# Reading a nanobody interface on a tick lipocalin

We begin with a nanobody of 122 residues, resting its three CDR loops and part of its framework against a lipocalin/cytosolic fatty-acid binding domain-containing protein from Amblyomma. Every structure and binding change here is a computational prediction, not a laboratory observation.

Here is the target: MSLLRRFLLVAVGAILLSSAPANASPARNDVQADTPDALEMMAAVEYAVAIRDTNENPAFKCLTAKRSNFDAKASSATYVWSLNAGEGEKRKNATFQYVPGDSPNTARVVVNSDTIHPDVVSYPYTDFKSCAVMEVNFRGHHCMLWALDEAKDSVNEECLRKHAEICGQGVALYDRDTCTKSRV

And here is our starting nanobody: QVQLVESGGGSVQPGGSLRLSCVVSGYVENVVKTGWFRQVPGKGLEWVSGINVNIGNTYYADSVKGRFTISQDNAKNTVYLQMNSLKPEDTAMYYCAALFALGDGYSLRRYWGKGTQVTVSS

Backbone model:
């Protein structure tokens, strides 16, 4: 194989494989372009911890969500929620199947394959790096703050303030001492 | 290289119509959503309309519902925004945007066109 062939193949491959540069953004659009988008959030988030919620049902204590499927072309994802089943009991799972909603910051959700009772989830706020506020109906109304696993013990103050502004104070779902012990 | 090229902007009287076009090129099989944003001078960027390329669902901001229609022609890799019953408050720079699935299957990237001006005035 000649050196020239190898060099041309690498050059063509690099051109074809190079990510397209981001186009010039509209003037001042970096701030305004950060509108929550449910598909972008589902692509980025593999695991999340519920920090606060307006729903006081004990089933949601130490709630986590793990992505089990993501299909960018179908604009769909599946998350498994880990629910508290009571002291000493194994946690119970609920599956949340998401498809596009009527606006960028919404999705339609089917829980545990119940296509008869679909619902809408909304994301009124995200900081685009560690947290999001979510609203959904599932065993009562939820207005909840989610955080990435790495941020669960040091949630950004802006995230907490935005959750309180949108949802009210709510109750804590995550507590390091009780939630890490309950996983044993 | 991904490129988005808008056309169809211009000046029109209130009540008039315009049709915007956006041609998407480069890695078009990886496009998952396309849509339109607008920016009014002195204000922030506002989402207007979107379409899920593969399933065809369409979405509209409340301010344009019933007046604007988004559509696509996948054979031409083109998304359209039909704007009817135009009002002076629709005056803005209109930007086409597209979300692409990257090669890792998990990452998305948003790309923008350069914009096309729409002016609605007497």
């Amino acid at each position: 194989m000649s050196l020239l062939r190898r060099f041309l193949l690498v050059a063509v491959g690099a051109i074809l494989l190079s990510s397209a540069p981001a186009n010039a953004s509209p003037a001042r659009n970096d701030v305004q372009a950060d509108t929550p988008d449910a598909l972008e959030m589902m692509a980025a988030v593999e695991y999340a911890v519920a920090i606060r919620d307006t729903n006081e049902n004990p089933a949601f204590k130490c709630l986590t969500a793990k992505r089990s499927n993501f299909d960018a072309k179908a604009s769909s994802a599946t998350y498994v929620w880990s629910l508290n089943a009571g002291e000493g009991e194994k946690r119970k799972n609920a599956t949340f199947q998401y498809v596009p909603g009527d606006s960028p910051n919404t999705a339609r959700v089917v829980v545990n394959s119940d296509t008869i009772h679909p619902d809408v989830v909304s994301y009124p706020y995200t900081d685009f790096k560690s947290c999001a506020v979510m609203e959904v109906n599932f065993r009562g109304h939820h207005c909840m703050l989610w955080a990435l696993d790495e941020a669960k013990d040091s949630v950004n103050e802006e995230c907490l303030r935005k959750h309180a502004e949108i949802c009210g104070q709510g109750v804590a779902l995550y507590d390091r001492d009780t939630c890490t012990k309950s996983r044993v | 290289q991904v490129q988005l090229v808008e056309s169809g902007g211009g000046s029109v009287q209130p009540g008039g119509s315009l049709r915007l076009s956006c041609v998407v090129s480069g890695y078009v099989e990886n496009v998952v959503k396309t849509g339109w944003f607008r920016q009014v001078p002195g204000k922030g960027l506002e989402w207007v309309s979107g379409i899920n390329v593969n399933i065809g669902n369409t979405y509209y901001a409340d301010s344009v519902k019933g007046r604007f229609t988004i559509s696509q022609d996948n054979a031409k890799n083109t998304v359209y925004l039909q704007m009817n019953s135009l009002k002076p408050e629709d005056t803005a720079m209109y930007y086409c945007a597209a979300l692409f699935a990257l090669g890792d299957g998990y990452s998305l990237r948003r790309y923008w066109g350069k914009g096309t001006q729409v002016t609605v005035s007497s």

We number sequentially along each chain, without an antibody scheme. Residues belong to the nanobody unless I assign them to the target.

In CDR1, K33 forms a salt bridge with target D37, and V32 leans on target A72. In CDR3, R110 pairs with target E40, while L99 and L108 settle against the same helix. CDR2 offers hydrogen bonds from N52 and N54, and lays I55 and Y59 around target P100. Framework residues W47 and W112 extend the contact. The best design so far, initially this one, is our template.

## 1. L99E, Y106F and L108V

Relative to the template, L99E, Y106F and L108V together are predicted to strongly disfavor complex formation. The original leucines cover target L39, E40 and A43, while Y106 only grazes the surface. The variant has no reliable pose, so we can only infer the cause: glutamate would bring negative charge beside target E40, and valine would have less reach toward the helix.

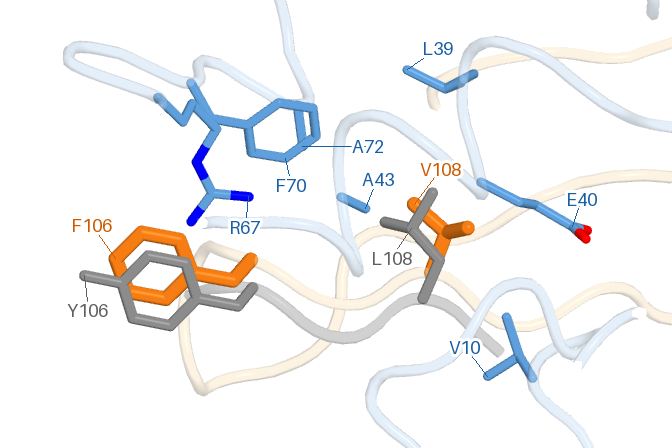
L108V and Y106F near target L39, E40, A43, R67 and F70, with old side chains gray, new ones orange and target residues blue. Throughout, dashed lines are the polar contacts of just the one model drawn; the text follows the consensus of the predictions, so the two can differ.

## 2. N54V

With N54V, predicted binding comes out weaker than for the template. N54 lies against target K73 and hydrogen-bonds to its backbone. Valine's side chain cannot make that bond, which is a plausible explanation, although the new pose is too uncertain to inspect.

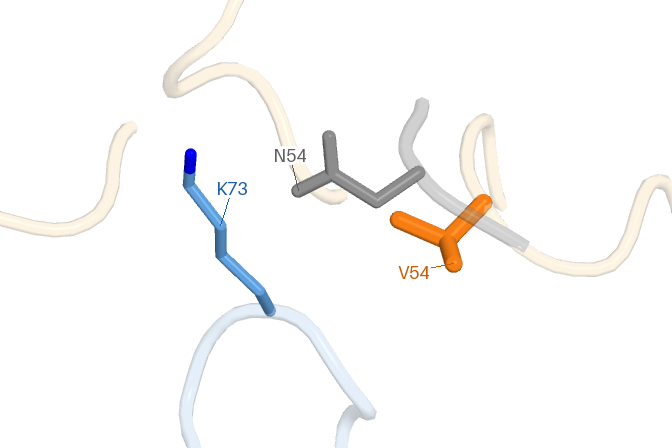
N54V beside target K73.

## 3. L99Y, G105Y and R110W

Judged against the template, L99Y, G105Y and R110W confer greatly diminished predicted binding. Tryptophan cannot replace the salt bridge from R110 to target E40. Large rings also arrive where L99 meets that glutamate and G105 skims target F70. No dependable pose emerges, and either lost charge or crowding could be responsible.

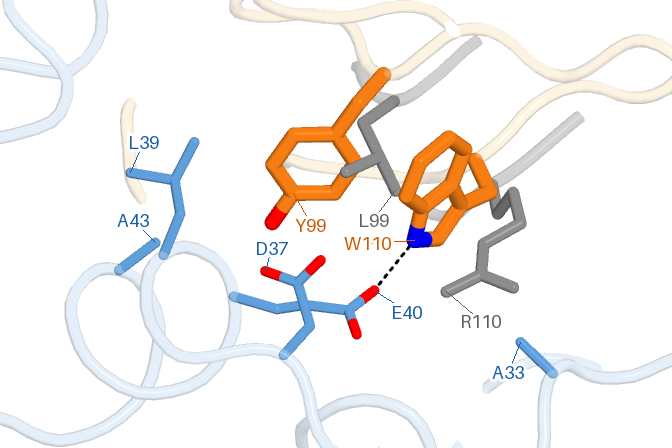
R110W and L99Y near target D37, L39, E40 and A43.

## 4. V32M, L108V and R110M

When V32M, L108V and R110M enter the template, modelled binding declines sharply. Again we remove the charge facing target E40 and shorten a leucine on that helix, this time also lengthening the side chain against target A72. Without a trustworthy pose or separate substitutions, we cannot divide the blame.

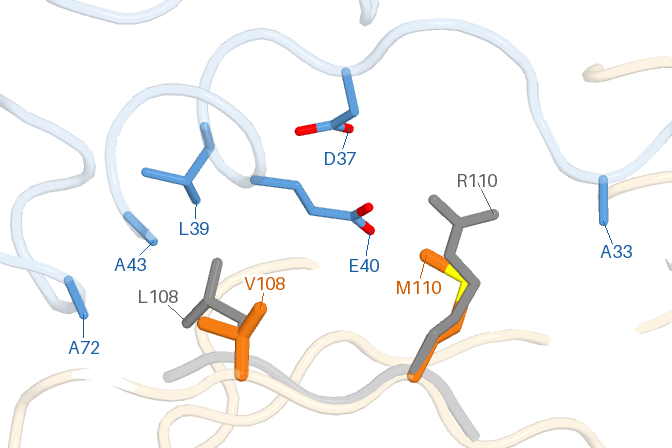
L108V and R110M, laid onto the earlier pose, near target D37, L39, E40 and A43.

## 5. G105L

Relative to the template, G105L seems to leave predicted complex formation essentially unaffected. Glycine only brushes target F70. The pose moves, but leucine still just skims target F70 and A72, apparently burying too little surface to matter. We keep glycine.

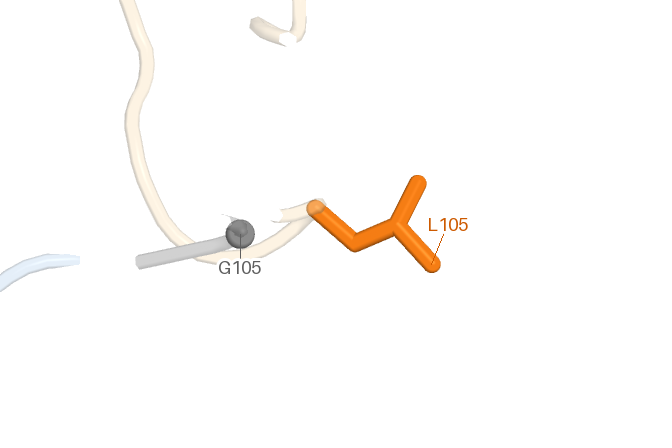
G105L, with no target residue close enough to be drawn.

## 6. Y59F, R110I and Y111F

With Y59F, R110I and Y111F, computed binding comes out far weaker than for the template. Y59 originally lies along target P100 to D102, and Y111 against target A22. Both keep their rings, whereas isoleucine gives up the charge that pairs with target E40. That makes R110I my main suspect, though it is not isolated and the pose is unresolved.

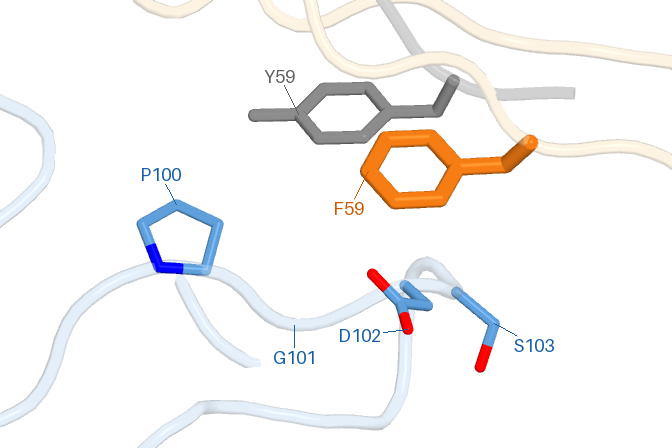
Y59F beside target P100, G101, D102 and S103.

## 7. K33S

Judged against the template, K33S alone confers much poorer predicted binding. Lysine does two jobs: its charged tip pairs with target D37, and its long side chain rests on target L39. Serine is short and neutral, so it probably does neither. The complex can no longer be placed with confidence.

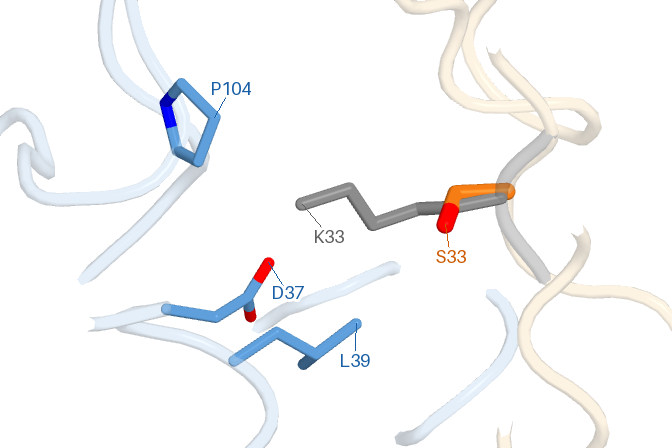
K33S, laid onto the earlier pose, near target D37, L39 and P104.

## 8. N52Y

When N52Y is introduced into the template, predicted binding improves greatly. Asparagine's hydrogen bond to target S75 gives way to tyrosine packing against both target S75 and P100. Aromatic rings sit well on proline, which may explain why the trade pays. As the nanobody shifts, L108 also meets target F70, and R110 gains a salt bridge to target D37. This becomes our template.

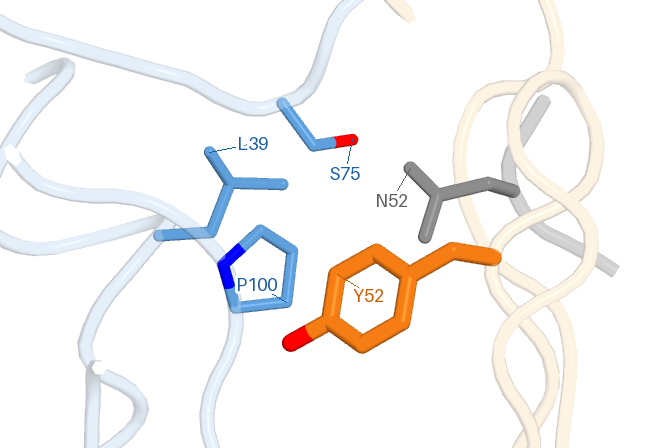
N52Y among target L39, S75 and P100.

## 9. T34Q, V53I and N57K

Relative to the template, T34Q, V53I and N57K are predicted to favor complex formation. Positions 34 and 53 make no lasting target contact before or after. N57 only grazes target P100 and R108, but in the adjusted pose K57 lies along target P100 and G101 and forms a salt bridge with target D102. That suggests an explanation, though the other substitutions could act indirectly. We carry all three forward.

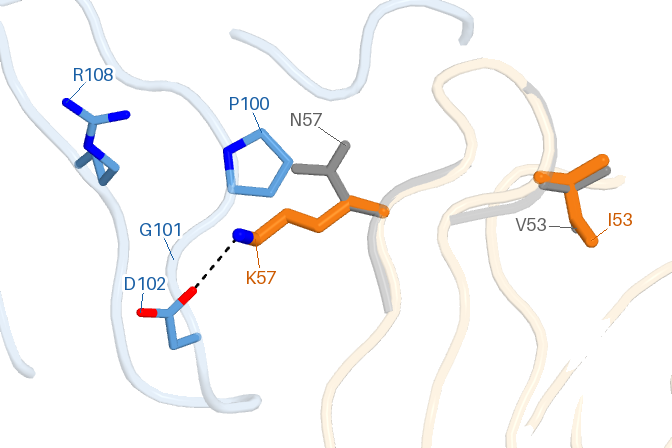
N57K and V53I with target P100, G101, D102 and R108.

## 10. L99V, Y106W and Y111F

With L99V, Y106W and Y111F, modelled binding comes out much weaker than for the template. Valine nearly loses leucine's contact with target E40, and position 111 stays marginal. W106 keeps target R67 and F70 and adds target N69, while Y59 gains a hydrogen bond to the backbone of target G101. Perhaps looser helix packing outweighs these additions; new contacts alone are no guarantee.

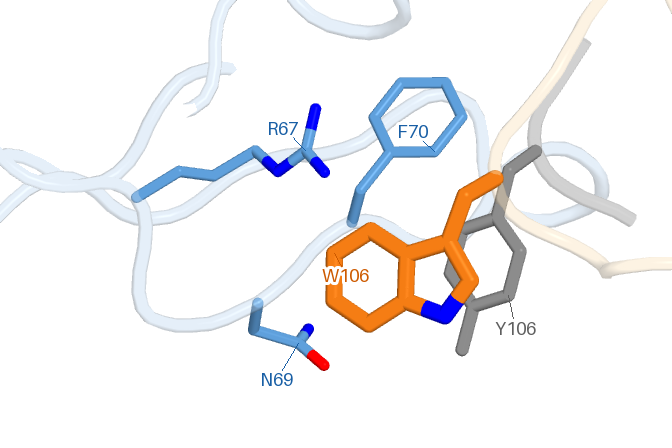
Y106W beside target R67, N69 and F70.

## 11. Y106N

Judged against the template, Y106N confers no appreciable change in predicted binding. Tyrosine rests on target R67 and F70, whereas asparagine, in a shifted pose, merely brushes them and target A43. The ring's packing therefore appears dispensable. Our template stays as it is.

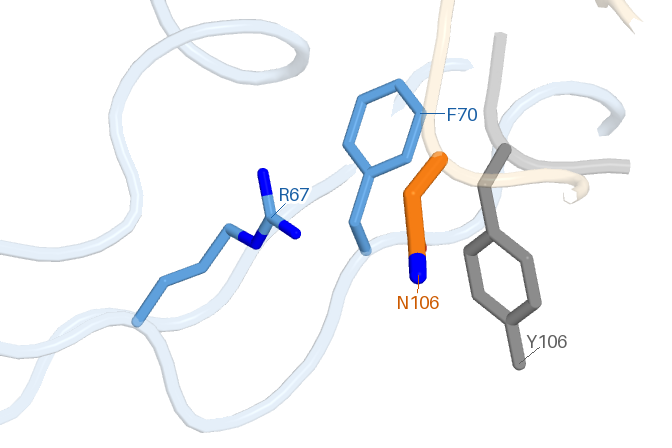
Y106N beside target R67 and F70.

## 12. Y52R, R109T and Y111N

When Y52R, R109T and Y111N go into the template, computed binding declines steeply. R52 still meets target P100 and hydrogen-bonds to target S75, and positions 109 and 111 have little or no contact to lose. But the nanobody moves, and V32, N54 and I55 lose their packing on target A72, K73 and P100, respectively. That wider loosening may be the cost, though we cannot pin it on one substitution.

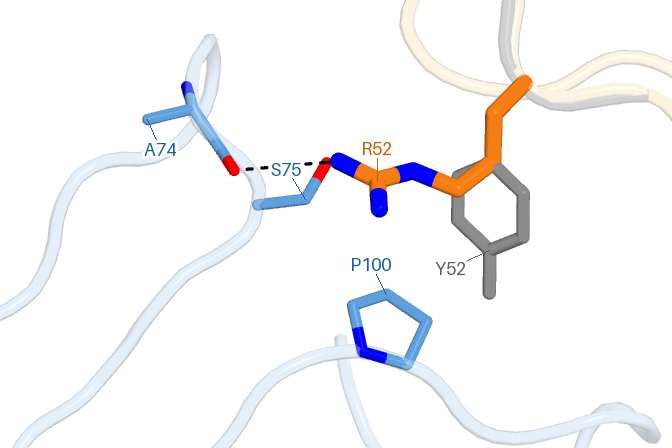
Y52R near target A74, S75 and P100, with the old binder laid onto the new pose.

## 13. Y59V

Relative to the template, Y59V is expected to favor complex formation. Tyrosine spans target D102, S103 and P104, and valine keeps only the first of these. The pose adjusts, bringing Y52 against target L39 and W112 against target N29. Local contacts do not explain the gain, but a smaller side chain may let the whole nanobody settle better. We adopt V59.

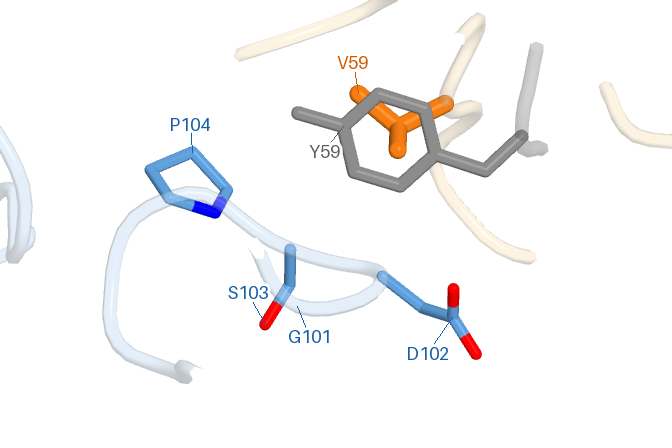
Y59V along target G101, D102, S103 and P104.

## 14. S107F

With S107F, predicted binding comes out about equal to the template's. A glancing contact with target V10 becomes an equally light one with target I15. As the pose changes, Y52 leaves target L39, and W112 trades target N29 for target S25, all without apparent cost. We keep serine.

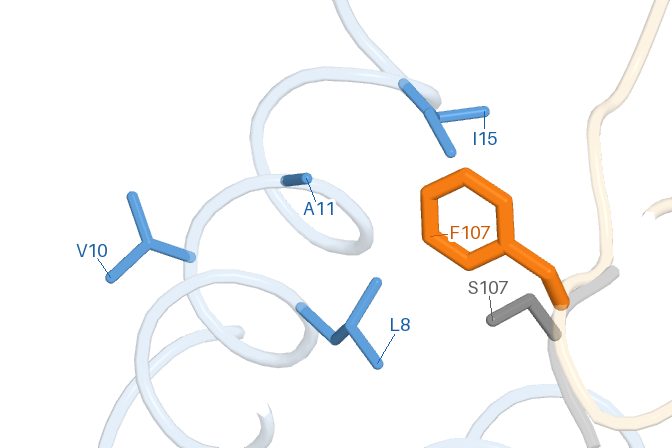
S107F near target L8, V10, A11 and I15.

## 15. Y111E

Judged against the template, Y111E confers essentially no change in modelled binding. Tyrosine hardly reaches target R28, and glutamate finds no steady partner. The nanobody shifts, again parting Y52 from target L39 and W112 from target N29, so those contacts are unlikely to explain the benefit of Y59V by themselves. The template keeps Y111.

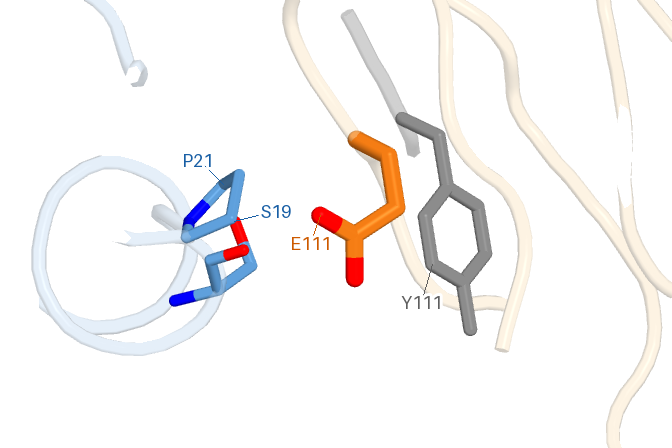
Y111E near target S19 and P21.

## 16. K57E

When K57E is introduced into the template, predicted binding declines. Lysine lies on target P100 and pairs with target D102, despite the nearby positive charge of target R108. Glutamate pairs with that arginine instead, giving up both loop contacts, and the altered pose separates W112 from target N29. Holding the loop seems to be worth more than the alternative salt bridge, so we keep lysine.

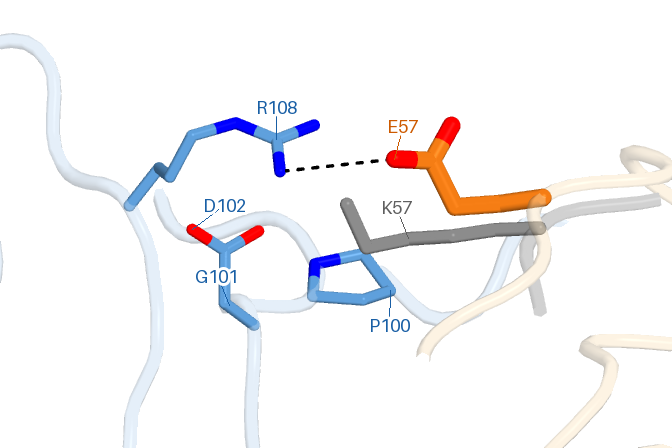
K57E among target P100, G101, D102 and R108.

## What this target wants

Our best is design 13, which carries T34Q, N52Y, V53I, N57K and Y59V. It has a confidently modelled interface and is predicted to bind far better than the starting nanobody.

Here is its sequence: QVQLVESGGGSVQPGGSLRLSCVVSGYVENVVKQGWFRQVPGKGLEWVSGIYINIGKTVYADSVKGRFTISQDNAKNTVYLQMNSLKPEDTAMYYCAALFALGDGYSLRRYWGKGTQVTVSS

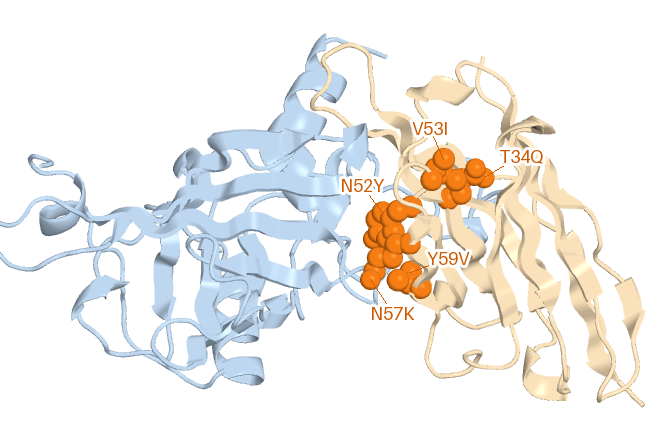
The whole final complex, with the target pale blue, the binder pale orange and side chains that differ from the start as orange spheres.

First, the predictions favor long, positively charged side chains facing target D37 and E40. The evidence for K33 comes from a single substitution, while that for R110 comes only from combinations. Beside them, leucines at 99 and 108 appear to suit the helix bearing target L39, E40 and A43, though neither is tested alone.

Second, they favor a CDR2 that spans from target K73 to the loop around target P100. That means an aromatic ring at 52, a hydrogen-bonding side chain at 54, lysine at 57 to reach target D102, and a compact valine at 59. V32, W47 and I55 supply supporting packing, while the contributions of Q34 and I53 remain unresolved.

Single substitutions at 105, 106, 107 and 111 make little predicted difference. What the predictions advise against is removing the positive charges that face the acidic patch, shortening or replacing the leucines beside it, giving up the hydrogen bond at 54, or reversing the charge at 57.